An arginine on a loop of the target, lying near two prolines and an isoleucine, offers a binder both a positive charge and a greasy surface. The target is a Uma2 family endonuclease from Actinomycetes, possibly just one domain of it.

Target sequence: MDSLVEQLRPHLPEGHRVSLAPCLYVFPGMSRAFGPDLHVADAEATRIRSSRLPGHALSLVAELTSASTADVDRYDKVECYGVAGIPVYLLVDMQKGSLTVYTAPSPQGYQQQNTVLLGPTVNLPEPFDCPLDTSDWKA

Starting minibinder, 89 residues: SEEELEKVVKVYEKYIKKAEESDEDVDKILKEMVEAFKNNPMQYSLVKLLREHAKKMPKEWVIFILKEIREFFKEEVEIERKKRKKKNQ

Predicted structure:
């Protein structure tokens, strides 16, 4: 996760921040709240005096999966983030050594996904438009 | 403050209604909404971000997202009310 933060930092949309700090992002109409492992969000829109942050301030979420992660919980997150209009969702499977990039958010969830093995460079779309080097992410 | 949050919710309600009741382009509605929040940096930034994300969104989806944000701040109003009641006990 530290490599991802450092690679994203120079390519953040204006006024956005990248963080690994535990924060709770809330989606009230979908009755969901999540604490993502890595989050990119508008800094000003997340400057509130609350333990809860508006989920619609997110522009990218990244999460690690493990063998203990329930598939139902994974699908809930993917659906919620896509329906919420969050441009990019990154799912890193450390057991399989793969990265799935979810893009093209829509009212039906993300319309595009691309799964690759870790190691090669992967290109992120707008609003990041940057390569990610995943060579350091291998076990 | 509770009073500031209530004003925020009323702005969201106004523009959601405008979007539902008219054939106006949603980008124009969001532009007006950004200007309405010019003195509220947090809301200005949040709606400006929605406007950027909404460039390829159908109007009905944008209305859904506006309602989601409205509900978030309605819940923040209730949280502030509970804090005042607890403090006054």
């Amino acid at each position: 996760m530290d490599s991802l933060v450092e690679q994203l930092r120079p390519h953040l949309p204006e006024g956005h921040r990248v963080s690994l700090a535990p924060c709770l992002y809330v989606f009230p109409g979908m009755s969901r709240a999540f604490g993502p492992d890595l989050h990119v969000a508008d800094a000003e829109a997340t400057r509130i005096r609350s333990s809860r942050l508006p989920g619609h301030a997110l522009s990218l979420v990244a999460e690690l999966t493990s063998a203990s992660t329930a598939d139902v919980d994974r699908y809930d997150k993917v659906e919620c983030y896509g329906v919420a209009g969050i441009p990019v969702y990154l799912l890193v499977d450390m057991q399989k050594g793969s990265l799935t990039v979810y893009t093209a958010p829509s009212p039906q969830g993300y319309q595009q996904q691309n799964t690759v093995l870790l190691g090669p460079t992967v290109n992120l779309p707008e609003p990041f438009d940057c390569p990610l080097d995943t060579s350091d992410w291998k076990a | 403050s509770e009073e500031e949050l209530e004003k925020v919710v009323k702005v969201y309600e106004k523009y959601i209604k405008k979007a539902e009741e008219s054939d106006e382009d949603v980008d124009k509605i969001l532009k007006e909404m950004v200007e309405a929040f010019k003195n509220n940096p947090m809301q200005y930034s949040l709606v400006k971000l929605l406007r950027e994300h909404a460039k390829k969104m159908p109007k009905e989806w944008v209305i859904f997202i506006l309602k989601e944000i409205r509900e978030f701040f309605k819940e923040e109003v209730e949280i502030e009310r509970k804090k005042r009641k607890k403090k006054n006990q």

All structures and binding outcomes here are computer predictions, not measurements. That arginine is R52, and the binder meets it with helix 4, while helix 3 lies along the target's E44, A45 and A57. Each mutant is compared with the parent, meaning the best design so far. Replacements are always in the binder.

S45A may render the binder far less potent than the parent, the prediction says. The binder's S45, on helix 3, rests against the target's E44, and with alanine no reliable complex emerges. Only a hydroxyl is removed, so a polar group may matter here, but the old contact does not explain so large an effect.

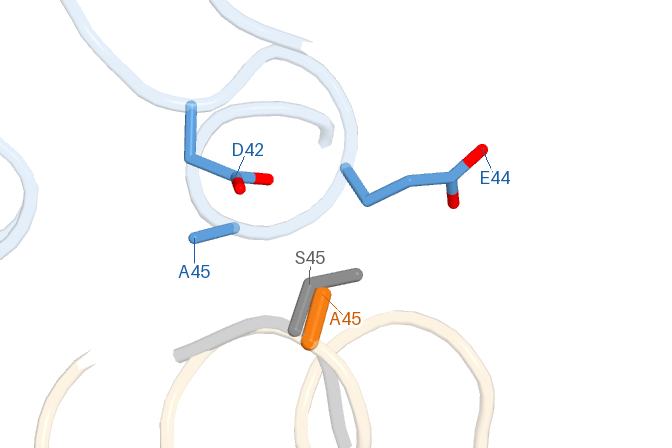
S45A near the target's D42, E44 and A45, with the old side chain gray, the new one orange and target residues blue. These views use one predicted model apiece and draw its polar contacts as dashes; the text counts only contacts that most of the models share.

The binder bearing L49N is predicted to stick worse than the parent. On helix 3, leucine touches the target's A57, whereas asparagine hydrogen-bonds to the target's D42, as the binder's S45 now does too. Elsewhere, the binder's H53 leaves the target's P87 and its W61 stops packing against V83. The new hydrogen bonds apparently do not repay the lost nonpolar contact.

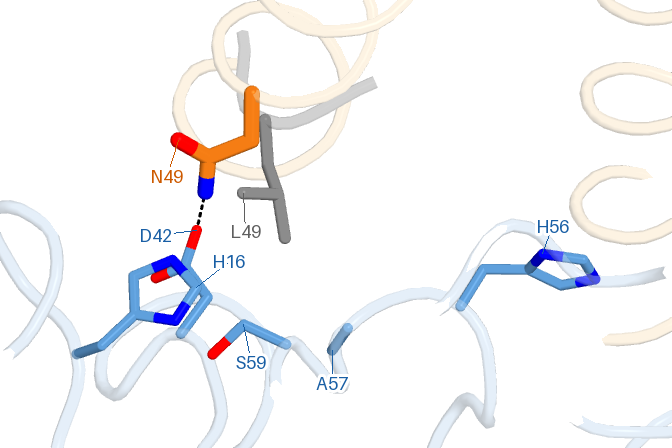
L49N with the target's H16, D42, H56, A57 and S59.

What M42E and W61N do together is sharply reduce predicted binding. In the parent, M42 on helix 3 covers the target's A45, I48 and P54. W61 on helix 4 lies across the target's V83, G85 and P105 to P107, hydrogen-bonding to the V83 backbone. Both nonpolar patches receive polar side chains and no convincing pose remains, so we cannot divide the blame.

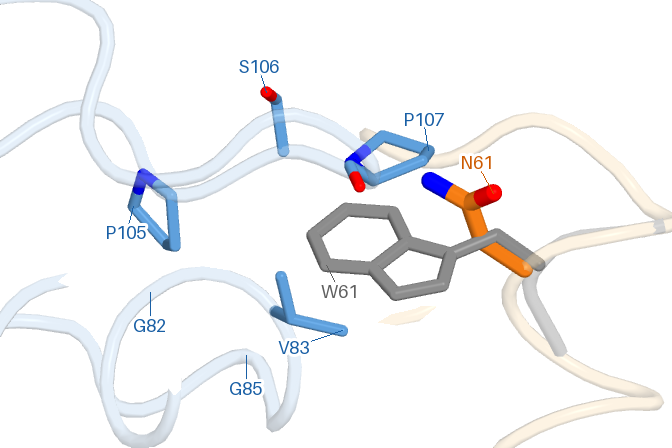
W61N laid onto the parent's pose, by the target's V83, G85 and P105 to P107.

E76R is expected to make the binder much less potent. The glutamate, on helix 4, hydrogen-bonds to the target's S50 and forms a salt bridge with R52. Arginine would set one positive charge against another, a likely reason the mutant finds no dependable placement.

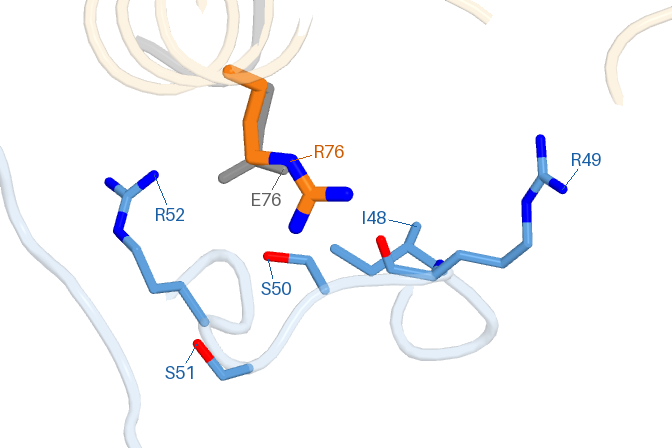
E76R laid onto the parent's pose, by the target's S50 and R52.

With M42V, the binder is modelled to stick better than the parent. Valine keeps the target's A45 and I48 but gives up P54. The binder's L46 picks up that proline, and its S45 gains the target's A45. A shorter nonpolar side chain seems to let helix 3 settle more snugly. This mutant becomes the parent.

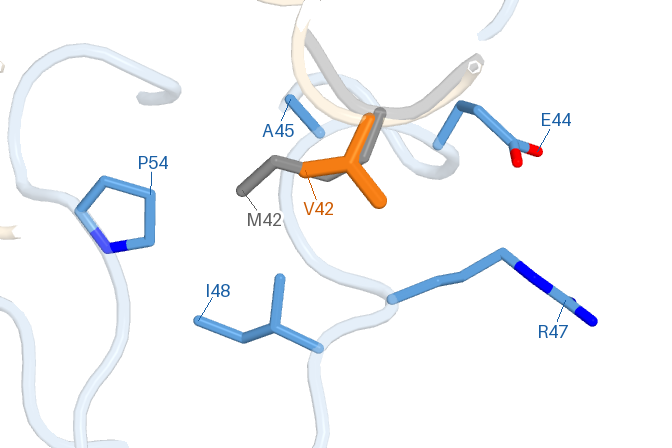
M42V with the target's E44, A45, I48 and P54.

What H53R does, basically, is boost predicted binding. Histidine, on helix 3, simply leans on the target's P87. Arginine keeps that contact and also hydrogen-bonds to the target's S59 and the backbone of H56 and L58. Its long reach and hydrogen-bond donors suit backbone carbonyls, which probably explains the gain. H53R is carried forward.

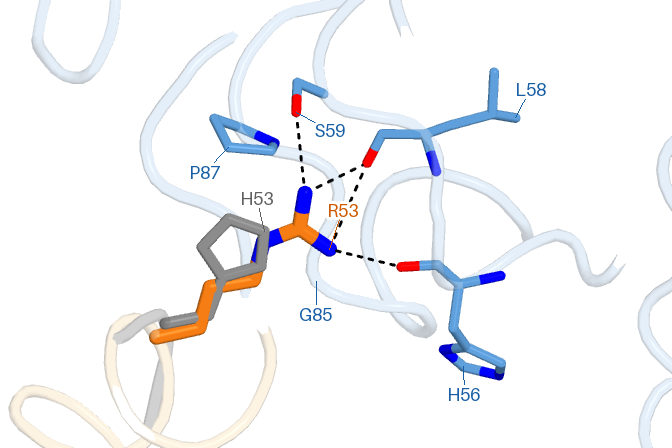
H53R with the target's H56, L58, S59 and P87.

W61T may leave the binder far less potent, by the prediction, and no trustworthy pose is found. Threonine is too short to replace an indole that spans the target's G85 and P105 to P107 while bonding to the V83 backbone. This replacement stands alone, so losing the tryptophan is evidently enough to unsettle the complex.

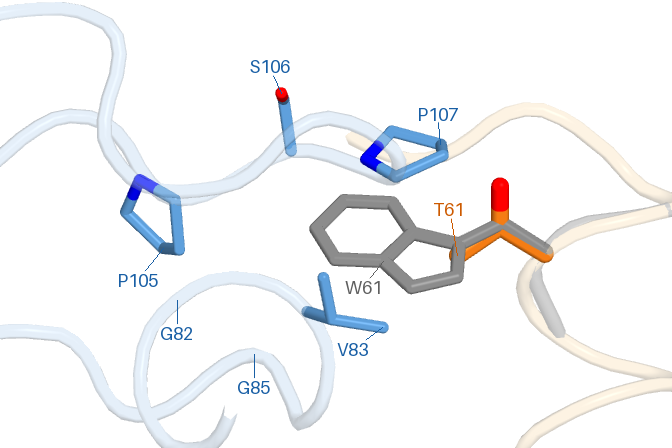
W61T laid onto the parent's pose, by the target's V83, G85 and P105 to P107.

The binder bearing R53L is computed to stick much worse than the parent. Leucine cannot make the arginine's hydrogen bonds to the target's H56, L58 and S59, and the model no longer docks it with confidence. Histidine did hold a pose without those bonds, so a purely greasy group may itself be unwelcome here.

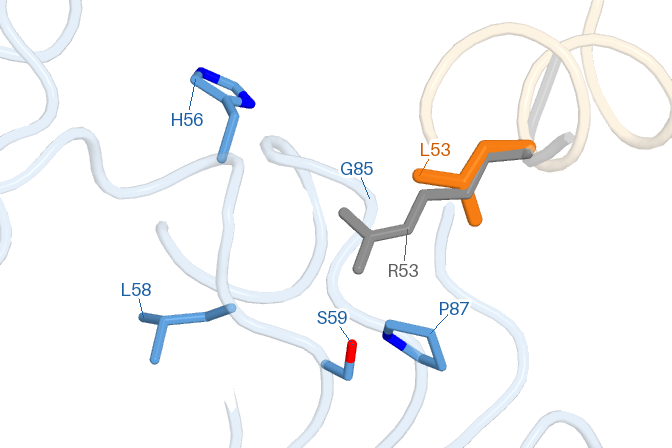
R53L laid onto the parent's pose, by the target's H56, L58, S59 and P87.

Together, F64L and E68D on helix 4 boost predicted binding. Phenylalanine touches the target's M30 and V83, while leucine has no lasting partner. Aspartate packs less against the target's G29 than glutamate does, but keeps the bond to its backbone, stays against H56 and adds a hydrogen bond to that histidine. The new bond is a tempting explanation, though neither replacement is tested alone. Both enter the parent.

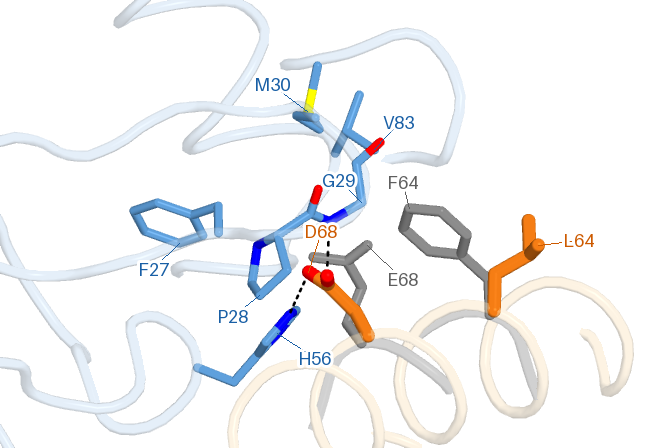
F64L and E68D with the target's G29, M30, H56 and V83.

F72I is predicted to render the binder far less potent. The ring, on helix 4, nestles among the target's V26, P28, I48, R52, L53 and P54, and with isoleucine there is no credible complex. Being hydrophobic is apparently not enough, as a smaller, branched side chain probably cannot fill this pocket.

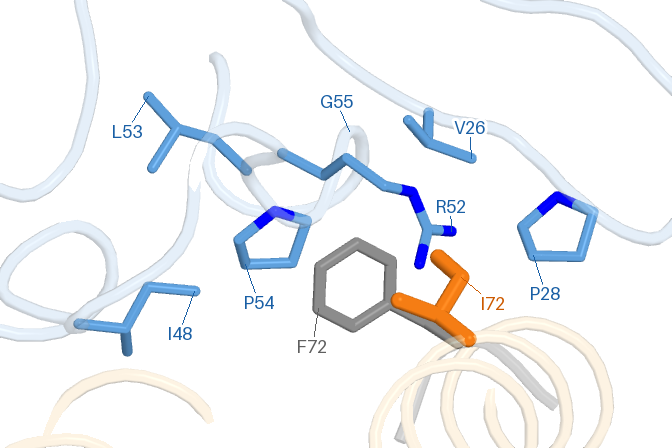
F72I laid onto the parent's pose, among the target's V26, P28, I48 and R52 to P54.

The binder bearing Y15F and E75Q is expected to stick about as well as the parent. Position 15, on helix 1, has no persistent target contact with either residue. On helix 4, Q75 still lies against the target's P28, and a hydrogen bond to R52 takes the place of the salt bridge. Neither replacement is kept.

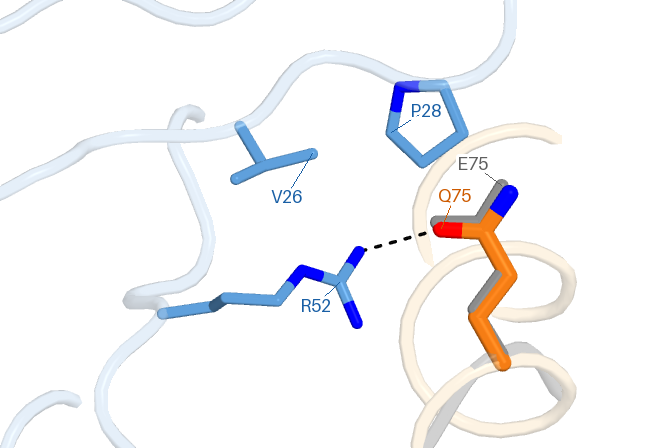
E75Q with the target's V26, P28 and R52.

What L46R and F72Y do, as a pair, is greatly reduce computed binding, leaving the pose unresolved. L46, on helix 3, covers the target's A45, P54 and A57, an awkward home for a charge, while tyrosine brings a hydroxyl into the pocket around the binder's F72. Either could contribute.

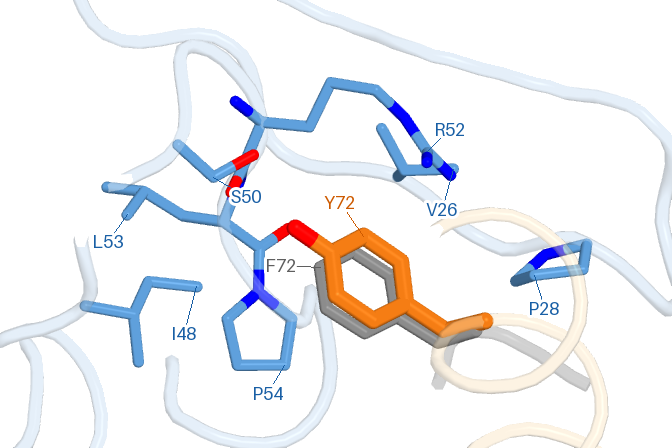
F72Y laid onto the parent's pose, among the target's V26, P28, I48 and R52 to P54.

E75Q alone may leave the binder about equally potent, according to the model. Again the contact with the target's P28 survives and a hydrogen bond to R52 replaces the salt bridge. Charge seems dispensable here, perhaps because the binder's E76 still pairs with that arginine. The parent stays unchanged.

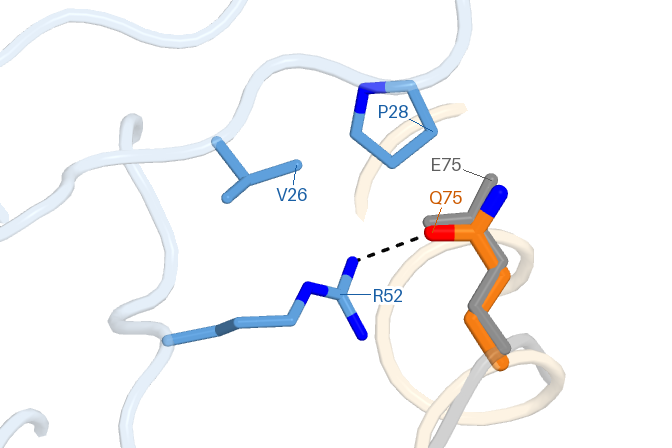
E75Q with the target's V26, P28 and R52.

The binder bearing only F72Y is predicted to stick worse than the parent. Tyrosine retains most of the pocket and hydrogen-bonds to the backbone of the target's R52, but loses V26. The hydroxyl may nudge the ring out of its best fit. This setback is milder than the paired one, which suggests that L46R added harm of its own.

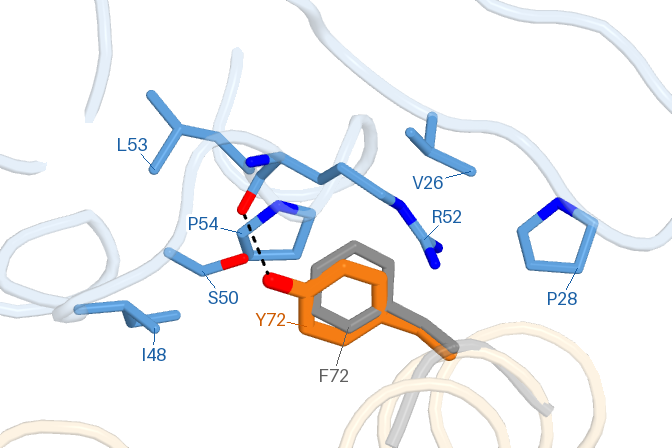
F72Y with the target's V26, P28, I48 and R52 to P54.

What I65L does, basically, is reduce modelled binding. Isoleucine, on helix 4, sits against the target's H56, whereas leucine touches A84 instead. The two are the same size, so branching probably decides which partner is reached, and the histidine appears to be the more useful one.

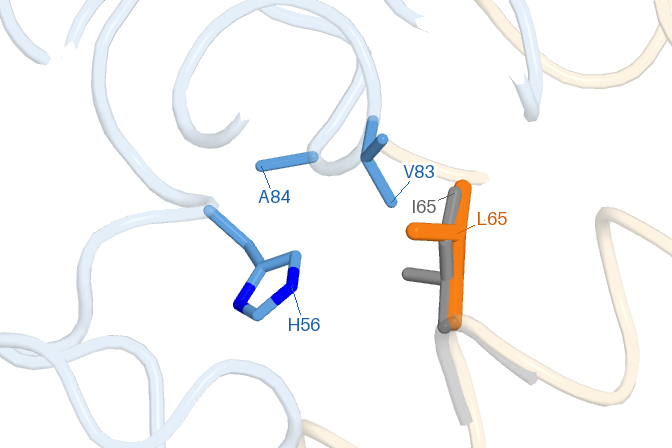
I65L with the target's H56, V83 and A84.

E76K is expected to render the binder far less potent. Glutamate's links to the target's S50 and R52 give way to no reliable binding arrangement. Lysine repeats the arginine result, pointing to charge reversal beside R52 as the likely cause.

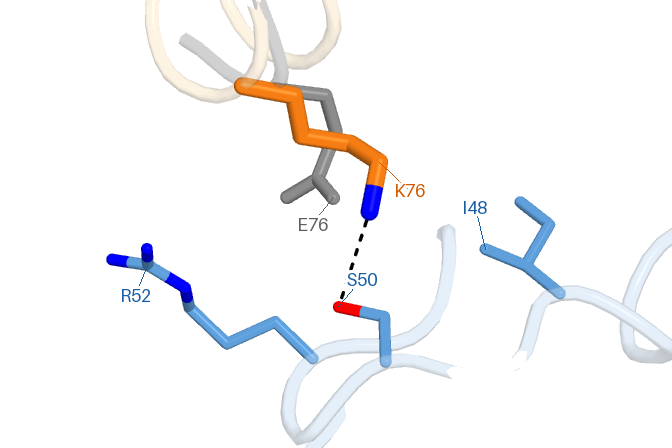
E76K laid onto the parent's pose, by the target's I48, S50 and R52.

With L46W, the binder is predicted to stick far worse than the parent. Tryptophan keeps the target's A57 and reaches H56, but abandons A45 and P54. The binder's S45 gains a hydrogen bond to the target's D42, as it did with L49N, again without a net benefit. The indole is probably too bulky for the space leucine fills.

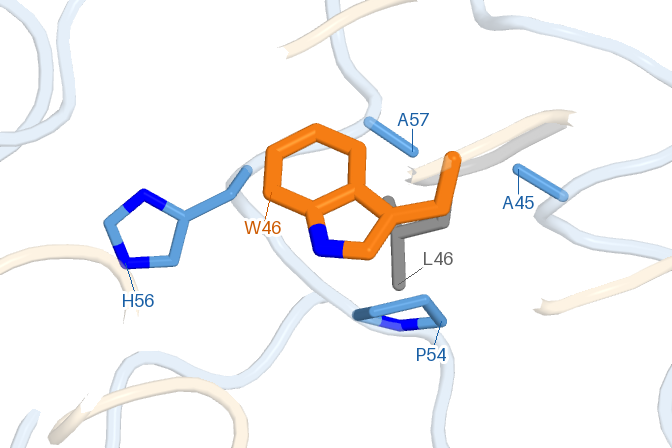
L46W with the target's A45, P54, H56 and A57.

The best design overall carries M42V, H53R, F64L and E68D, and is predicted to bind far better than the start, with a confidently modelled interface.

Final sequence: SEEELEKVVKVYEKYIKKAEESDEDVDKILKEMVEAFKNNPVQYSLVKLLRERAKKMPKEWVILILKDIREFFKEEVEIERKKRKKKNQ

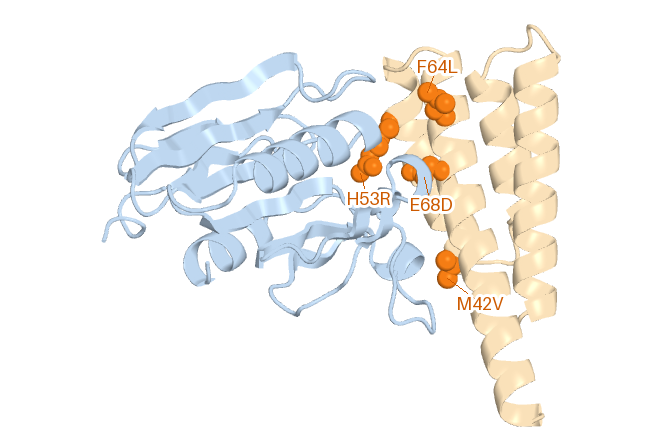
The final complex, with the target pale blue, the binder pale orange and side chains that differ from the start as orange spheres.

What does this target want? On the binder's helix 4, the predictions favor phenylalanine at 72 for the pocket between the target's P28 and P54, tryptophan at 61 for the surface from V83 to P107, and glutamate at 76 facing R52. Beside the target's H56, they favor isoleucine at 65 and aspartate at 68, the latter tested only together with leucine at 64. Position 75 accepts glutamate or glutamine.

On the binder's helix 3, they favor modest nonpolar side chains, with valine at 42 and leucine at 46 and 49, along with serine at 45. Arginine at 53 supplies hydrogen bonds to the backbone of the target's H56 and L58. They disfavor positive charge at 76, smaller residues at 61 or 72, bulk or charge at 46, leucine at 53, and giving up good nonpolar packing for a new hydrogen bond.